# Designing a minibinder against a Gp38 phage adhesin

How does a small protein grip a surface where greasy side chains lie among charged ones, mostly on loops? Covering nonpolar surface is favorable, but every charge or backbone polar group taken out of water needs a new partner. That is the problem posed by this site on a phage tail fibre adhesin Gp38 N-terminal domain-containing protein.

The target sequence, which may be one domain of the protein: MAVTGPWVGSSAKAVTGETWMAQAGAKLRLGTPFWMSNMIGRNVWNASITISGNNPATGPRVRGAWKNKNSAAWNVLLDARGALSGIWETGFNLVAFGLSEPSKTFGYNDAIVLEGSGNFNVNWRVDTEDGNQFHFNSSRDYRGRRCYSCTDNNAFWNWLYANDGRTFQLSFTAY

The starting minibinder, 71 residues long: MLRTYIVHVPADSRKNVKVPADGRRYRVVFRPDDDPDEIIGQYEATAPPSGIIEVKAGEDNVTVTLEELEN

The two are predicted to dock like this:
Amino acid sequence: MAVTGPWVGSSAKAVTGETWMAQAGAKLRLGTPFWMSNMIGRNVWNASITISGNNPATGPRVRGAWKNKNSAAWNVLLDARGALSGIWETGFNLVAFGLSEPSKTFGYNDAIVLEGSGNFNVNWRVDTEDGNQFHFNSSRDYRGRRCYSCTDNNAFWNWLYANDGRTFQLSFTAY
Amino acid sequence: MLRTYIVHVPADSRKNVKVPADGRRYRVVFRPDDDPDEIIGQYEATAPPSGIIEVKAGEDNVTVTLEELEN
């Protein structure tokens, strides 16, 4: 969860697990000196990805990571799984994070797949270690999975494609 | 005039669809056999020189439709 007001100190303690604001601010990636109001809207790193992919002969290029083979609609094209750690506070495990190269003809792309029994109708903001921010909405349920699409598939695809083989800390924040 | 191919692919397997090697494009759509109103995957494939489009199934038995796209 992200830090909220008006009780910023207790919110930051809840988000970061730190009782001292300098330590809380460091986990929120704030340089010193900072105002406590600068904490509002920030979250800790709570997931990670090592991006993998392939360029299949007869289909779109794919980039991302998955925990379970064939766990997301697009991941049937991935031959290499990458590595992925999940978010735990929402009752979901992060099972897949990635995309197939967007087609001009088709707009259907699940980008986040969560597995579990949580009943959360939320959107996701994802902050990446290298300073990108992506938003995901348009969820659906499929056989106990929650699937989300990026609001800007081209930007998300470009980031994934440019960073094949790279590892990033991620911050998932429900909104 | 536009071509359509339909193939059933058991879970965790793959099948080859033979098409003319003429560079035509297809919309490839995956539907679970036990939930055929649901699309669980789709993408565009171009007929390669080999004339073979490989389709792979994940954890579901699927029916895969290849529908030729207009240029």

At the start, the binder's fourth strand runs across the site, with I40 against target Y142, Q42 and E44 against target F106, and Y43 against target G59 and P60. Around it, acidic binder residues pair with target R140, R143 and R145, and binder K56 pairs with target D79.

All structures here are computational predictions, and all outcomes come from scoring their interfaces, not from measurement. Each design is made from the best one so far, called the template, and is compared with it.

## 1. G to P at position 58, L to Y at position 69

Both positions lie in binder loops. G58 has no stable contact with the target, while L69 rests on target T105 and F106. The design ranks about level with the template, and neither edit is kept.

P58 meets target V76, Y69 retains both of leucine's partners, and binder E59 gains a hydrogen bond to target N70. Extra contacts do not automatically improve a design.

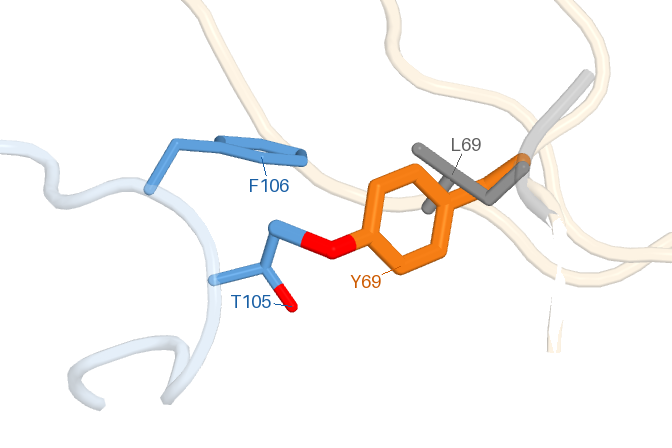
L to Y at position 69 beside target T105 and F106, with the old side chain in gray, the new one in orange and target residues in blue. In every panel, a dashed line is a polar contact in that particular model; a bond that most other predictions lack is treated as absent in the text.

## 2. I to T at position 40, A to R at position 45

On the binder's fourth strand, I40 lies against target Y142 and A45 just grazes target T58. The pair is predicted to bind worse and is dropped.

The binder cannot be placed reliably, so there are no new contacts to read. Threonine may offer the aromatic ring too little nonpolar surface, arginine may be too large for alanine's place, or both.

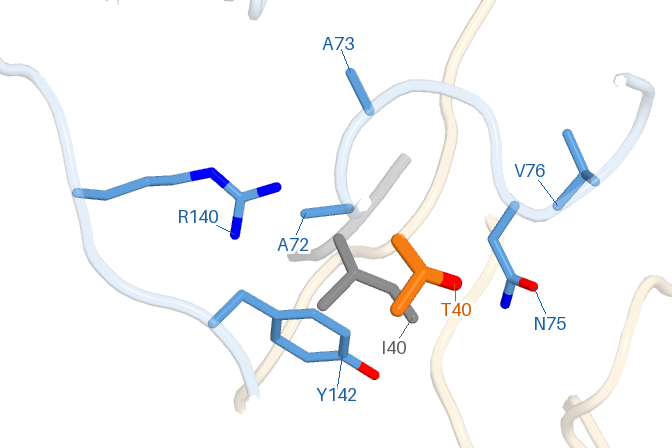
I to T at position 40, with target residues including A73, R140 and Y142.

## 3. A to K at position 45, K to E at position 56

Binder A45 lightly brushes target T58, and K56, on the fifth strand, forms a salt bridge with target D79. Computed binding goes down, so the template stands.

Again the binding arrangement is uncertain. Reversing the charge could set two acids against each other, but the long, positive side chain at position 45 is also a plausible cause.

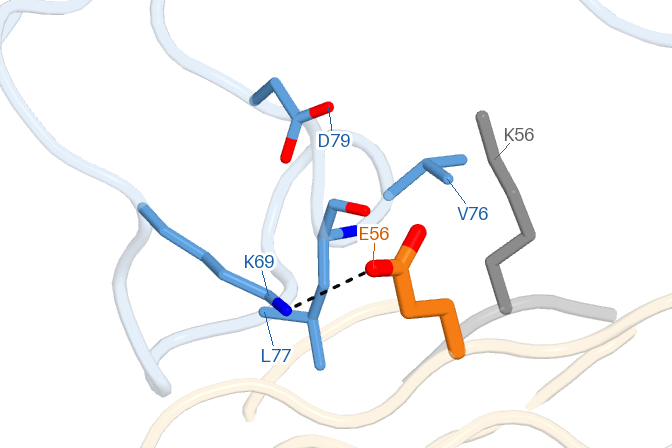
K to E at position 56, with target K69, V76, L77 and D79.

## 4. D to E at position 34

D34, in a binder loop, makes a salt bridge with target R143. Lengthening it leaves the ranking essentially unchanged, and the template keeps aspartate.

E34 makes the same bridge. A loop and a flexible arginine can probably absorb the extra methylene group.

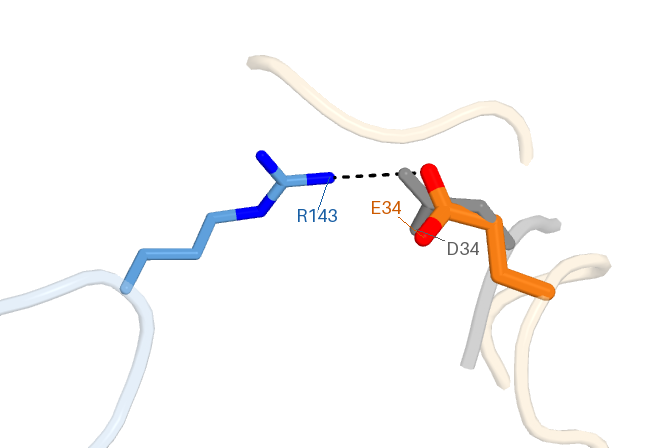
D to E at position 34, beside target R143.

## 5. Q to E at position 42

Q42, on the binder's fourth strand, touches target F106 and Y108. This design is predicted to bind about as well as the template and is not adopted.

E42 stays on F106 but loses Y108, while binder E59 reaches target N70. The new charge finds no salt bridge, which may be why it adds nothing.

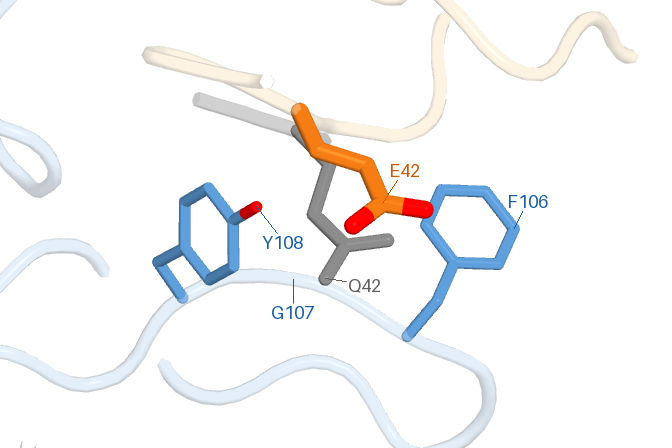
Q to E at position 42, with target F106, G107 and Y108.

## 6. K to L at position 56, L to Y at position 69

Binder K56 pairs with target D79, and binder L69 leans on target T105 and F106. Computed binding holds steady, and the template stays.

L56 exchanges the salt bridge for nonpolar contact with target L78, Y69 touches only F106, and binder E59 again meets target N70. Exposed salt bridges compete with water, so this one may be worth little more than the contact replacing it.

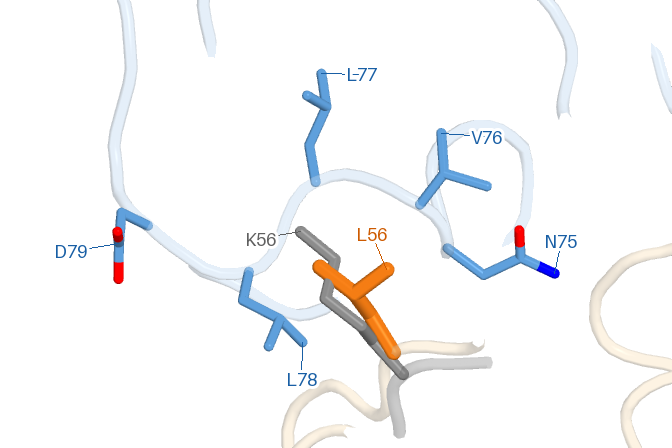
K to L at position 56, alongside target N75 through D79.

## 7. G to T at position 58

Binder G58 sits in a loop without a lasting target partner. With threonine there, the design ranks much as before, and the edit is left behind.

T58 lies against target N75 and hydrogen-bonds to it, including through backbone, while binder E44 loses target F106. The new bonds may only repay the cost of taking polar groups out of water.

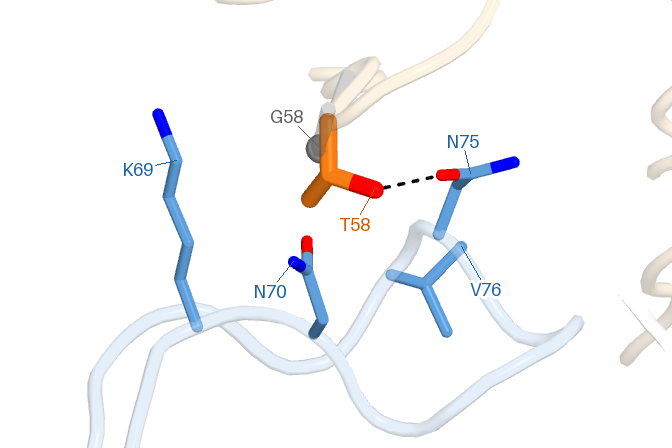
G to T at position 58, with target K69, N70, N75 and V76.

## 8. Q to W at position 42, K to I at position 56

Binder Q42 contacts target F106 and Y108, and binder K56 bridges to target D79. Predicted binding is about the same, so neither edit carries forward.

W42 touches F106 and forms a backbone-to-backbone hydrogen bond with it, while I56 meets target V76 and L78. Binder R14 takes over the bridge to D79, and binder R27 loses F106. These gains and losses seem to cancel.

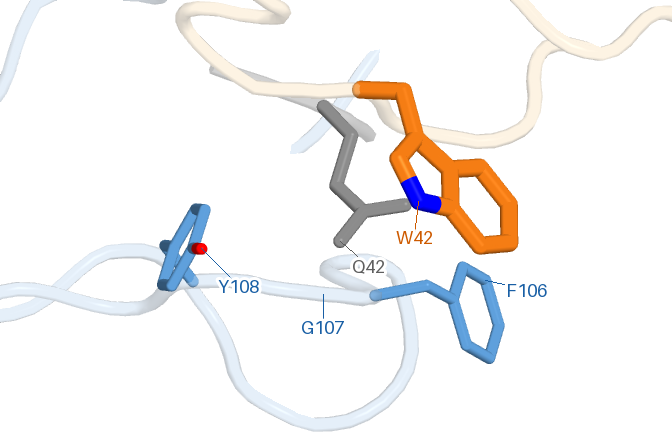
Q to W at position 42, with target F106, G107 and Y108.

## 9. R to Y at position 27

R27, on the binder's third strand, lies against target F106. The design ranks alongside the template, which keeps arginine.

Y27 touches the same ring, and binder E59 picks up target N70. Arginine and tyrosine both have flat groups suited to an aromatic neighbor, so they may be doing the same job.

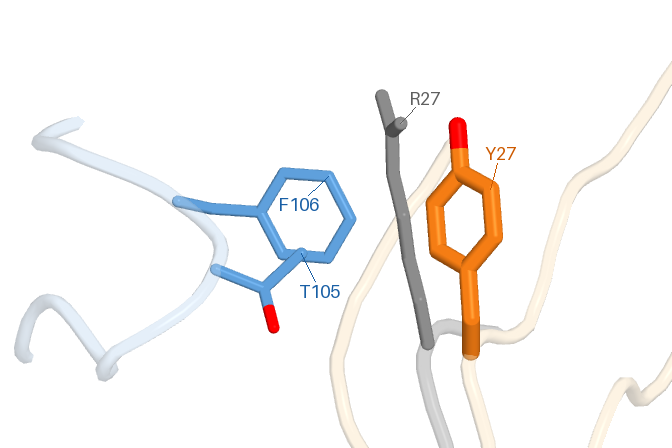
R to Y at position 27, beside target T105 and F106.

## 10. A to K at position 45, G to P at position 58

Binder A45 makes glancing contact with target T58, whereas binder G58 has no regular partner. The design ranks lower and is discarded.

No dependable model of the complex emerges. Since P58 is tolerated in design 1, suspicion falls on K45. Designs 2, 3 and 10 all put a long, positive side chain here and all lose a well-defined placement, although none tests that edit alone.

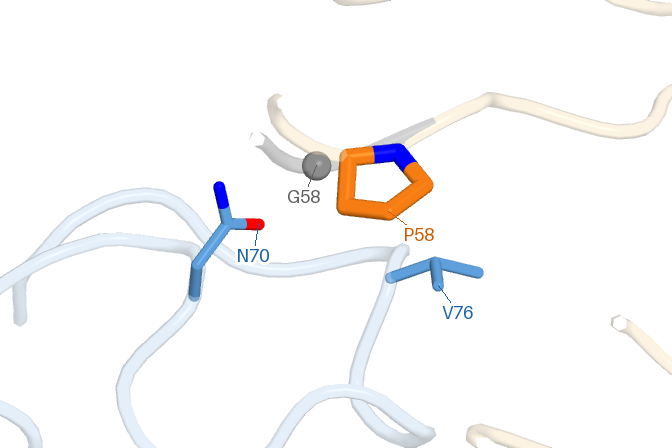
G to P at position 58, with target N70 and V76.

## 11. I to V at position 40

Binder I40 sits against the ring of target Y142. Trimming it by one carbon makes no real difference to computed binding, and isoleucine stays.

V40 keeps Y142 and also touches target W74, while binder E59 contacts target N70. Both side chains are nonpolar and branched at the beta carbon, a shape that suits strands, which probably makes them interchangeable here.

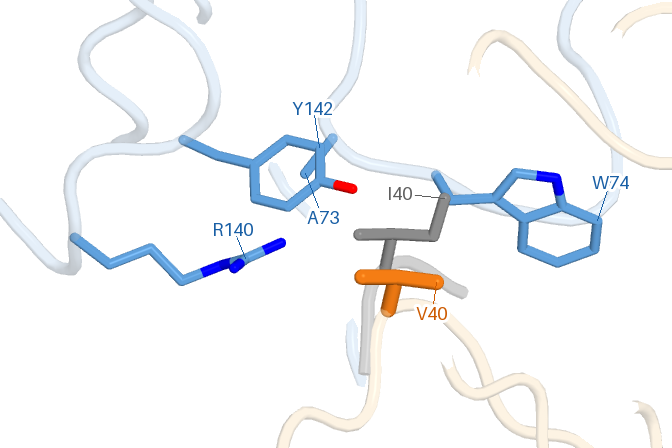
I to V at position 40, with target A73, W74, R140 and Y142.

## 12. E to D at position 38, V to I at position 62

E38, in the loop before the binder's fourth strand, forms a salt bridge with target R140 and touches target Y142. V62, on the sixth strand, has no persistent target contact. The design ranks far higher and becomes the template, with both edits carried forward.

D38 gives up the bridge and only skims Y142, and I62 still lacks a target partner. The new contacts appear along the fourth strand: binder I40 gains a backbone hydrogen bond to target R140, and binder Q42 and E44 bond backbone to backbone with target F106 and K104, respectively.

A shorter acid, a larger side chain within the binder's fold, or both may let the strand settle into this sheet-like pairing. Neither edit can be credited alone.

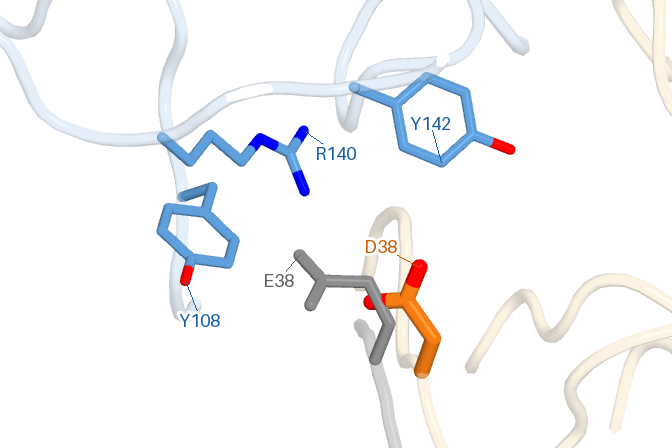
E to D at position 38, with target Y108, R140 and Y142.

## 13. I to L at position 40, Q to V at position 42

In the new template, I40 touches target Y142 and has a backbone hydrogen bond to target R140. Binder Q42 lies on target F106 and pairs with its backbone. The edited binder is predicted to bind worse, and both edits are set aside.

L40 and V42 preserve all these interactions, and binder D12 even gains a salt bridge to target K69. The contacts do not explain the drop.

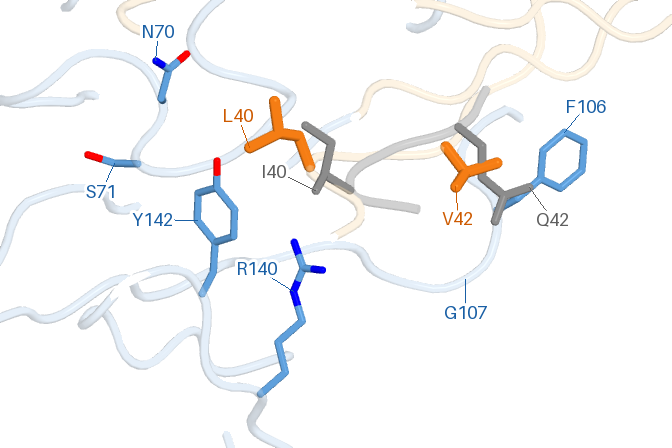
I to L at position 40 and Q to V at position 42, with target residues including F106, R140 and Y142.

## 14. E to N at position 54

E54, on the binder's fifth strand, makes no consistent contact with the target. The ranking scarcely moves, and the template is retained.

N54 finds no partner either, suggesting that this charge matters little to the interface.

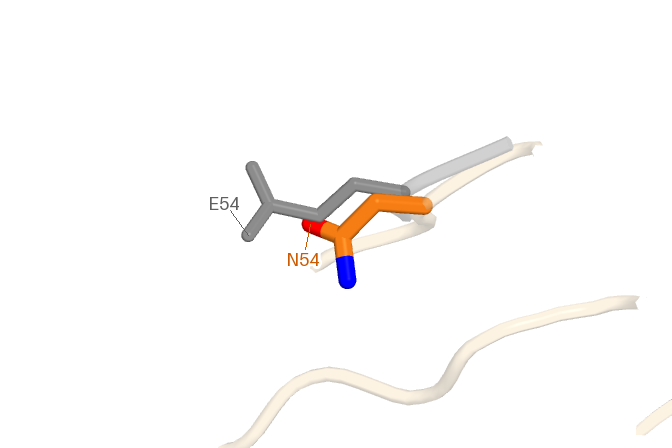
E to N at position 54, with no target residue near enough to be drawn.

## 15. G to L at position 41

G41, on the binder's fourth strand, has no side chain and only faintly contacts target A73. Computed binding goes up, and this design becomes the template.

L41 nestles against A73 and L77 in a target helix, and binder E59 gains contact with target N70. As the only edit, leucine earns the credit. It probably fills a nonpolar gap that glycine leaves open, and it may also steady the strand.

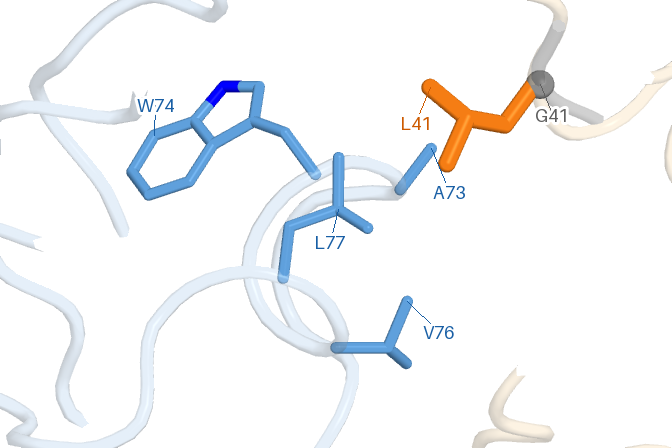
G to L at position 41, with target A73, W74, V76 and L77.

## 16. A to L at position 45, L to A at position 69

In this template, A45 sits against target T58, while L69 only brushes target F106. The design ranks lower, and neither edit is kept.

L45 still touches T58, but binder T46 loses its backbone-to-backbone hydrogen bond with that residue, and binder I53 loses contact with it too. A69 has no steady partner. Bulk at position 45 may prop the strand away from the target, consistent with the arginine and lysine designs, though shortening L69 could also contribute.

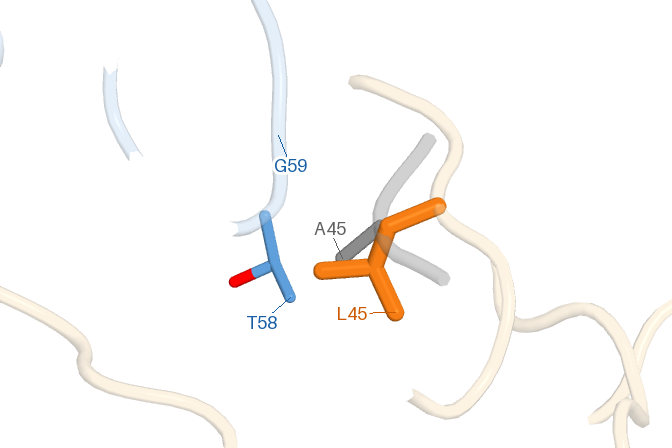
A to L at position 45, beside target T58 and G59.

## The resulting binder

Design 15 is the best overall. It ranks far higher than the starting binder, and its interface is predicted with confidence. It carries E to D at position 38, G to L at position 41 and V to I at position 62.

Its sequence: MLRTYIVHVPADSRKNVKVPADGRRYRVVFRPDDDPDDIILQYEATAPPSGIIEVKAGEDNITVTLEELEN

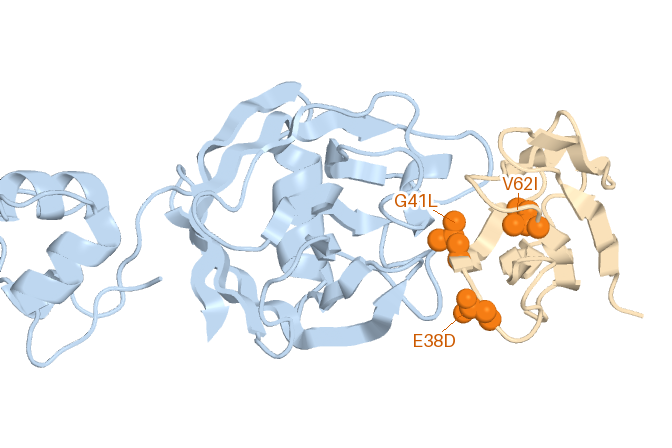
The whole final complex, with the target in pale blue, the binder in pale orange and the side chains that differ from the start as orange spheres.

## What this target wants from a binder

The predictions favor a binder whose fourth strand is held along the site by backbone hydrogen bonds. Binder I39 and I40 bond to target R140, while binder Q42, E44 and T46 pair with the backbones of target F106, K104 and T58. Binder D38 and I62 are favored as a pair, apparently because they help seat this strand, even at the price of a salt bridge.

Along the strand, the predictions favor a nonpolar, beta-branched residue at position 40 against target Y142, leucine at position 41 against target A73 and L77, and a small residue at position 45 beside target T58. Binder Y43 covers target G59, P60 and L77, though no edit tests it. Positions 27 and 42 accept varied side chains against target F106, at least in the starting binder.

Around the strand, binder D12, K56, E59 and D60 pair with target K69, D79, R145 and R143. Of these binder residues only K56 is varied, and nonpolar replacements are tolerated. Added contacts from binder position 58 bring no predicted gain.

The things to avoid are all inferred from paired edits. The most consistent warning is against a large side chain at position 45. Leucine at position 40 combined with valine at position 42 is also disfavored, while threonine at position 40 and glutamate at position 56 remain in doubt. Above all, the predictions favor side chains that fill nonpolar gaps while leaving the two backbones room to meet.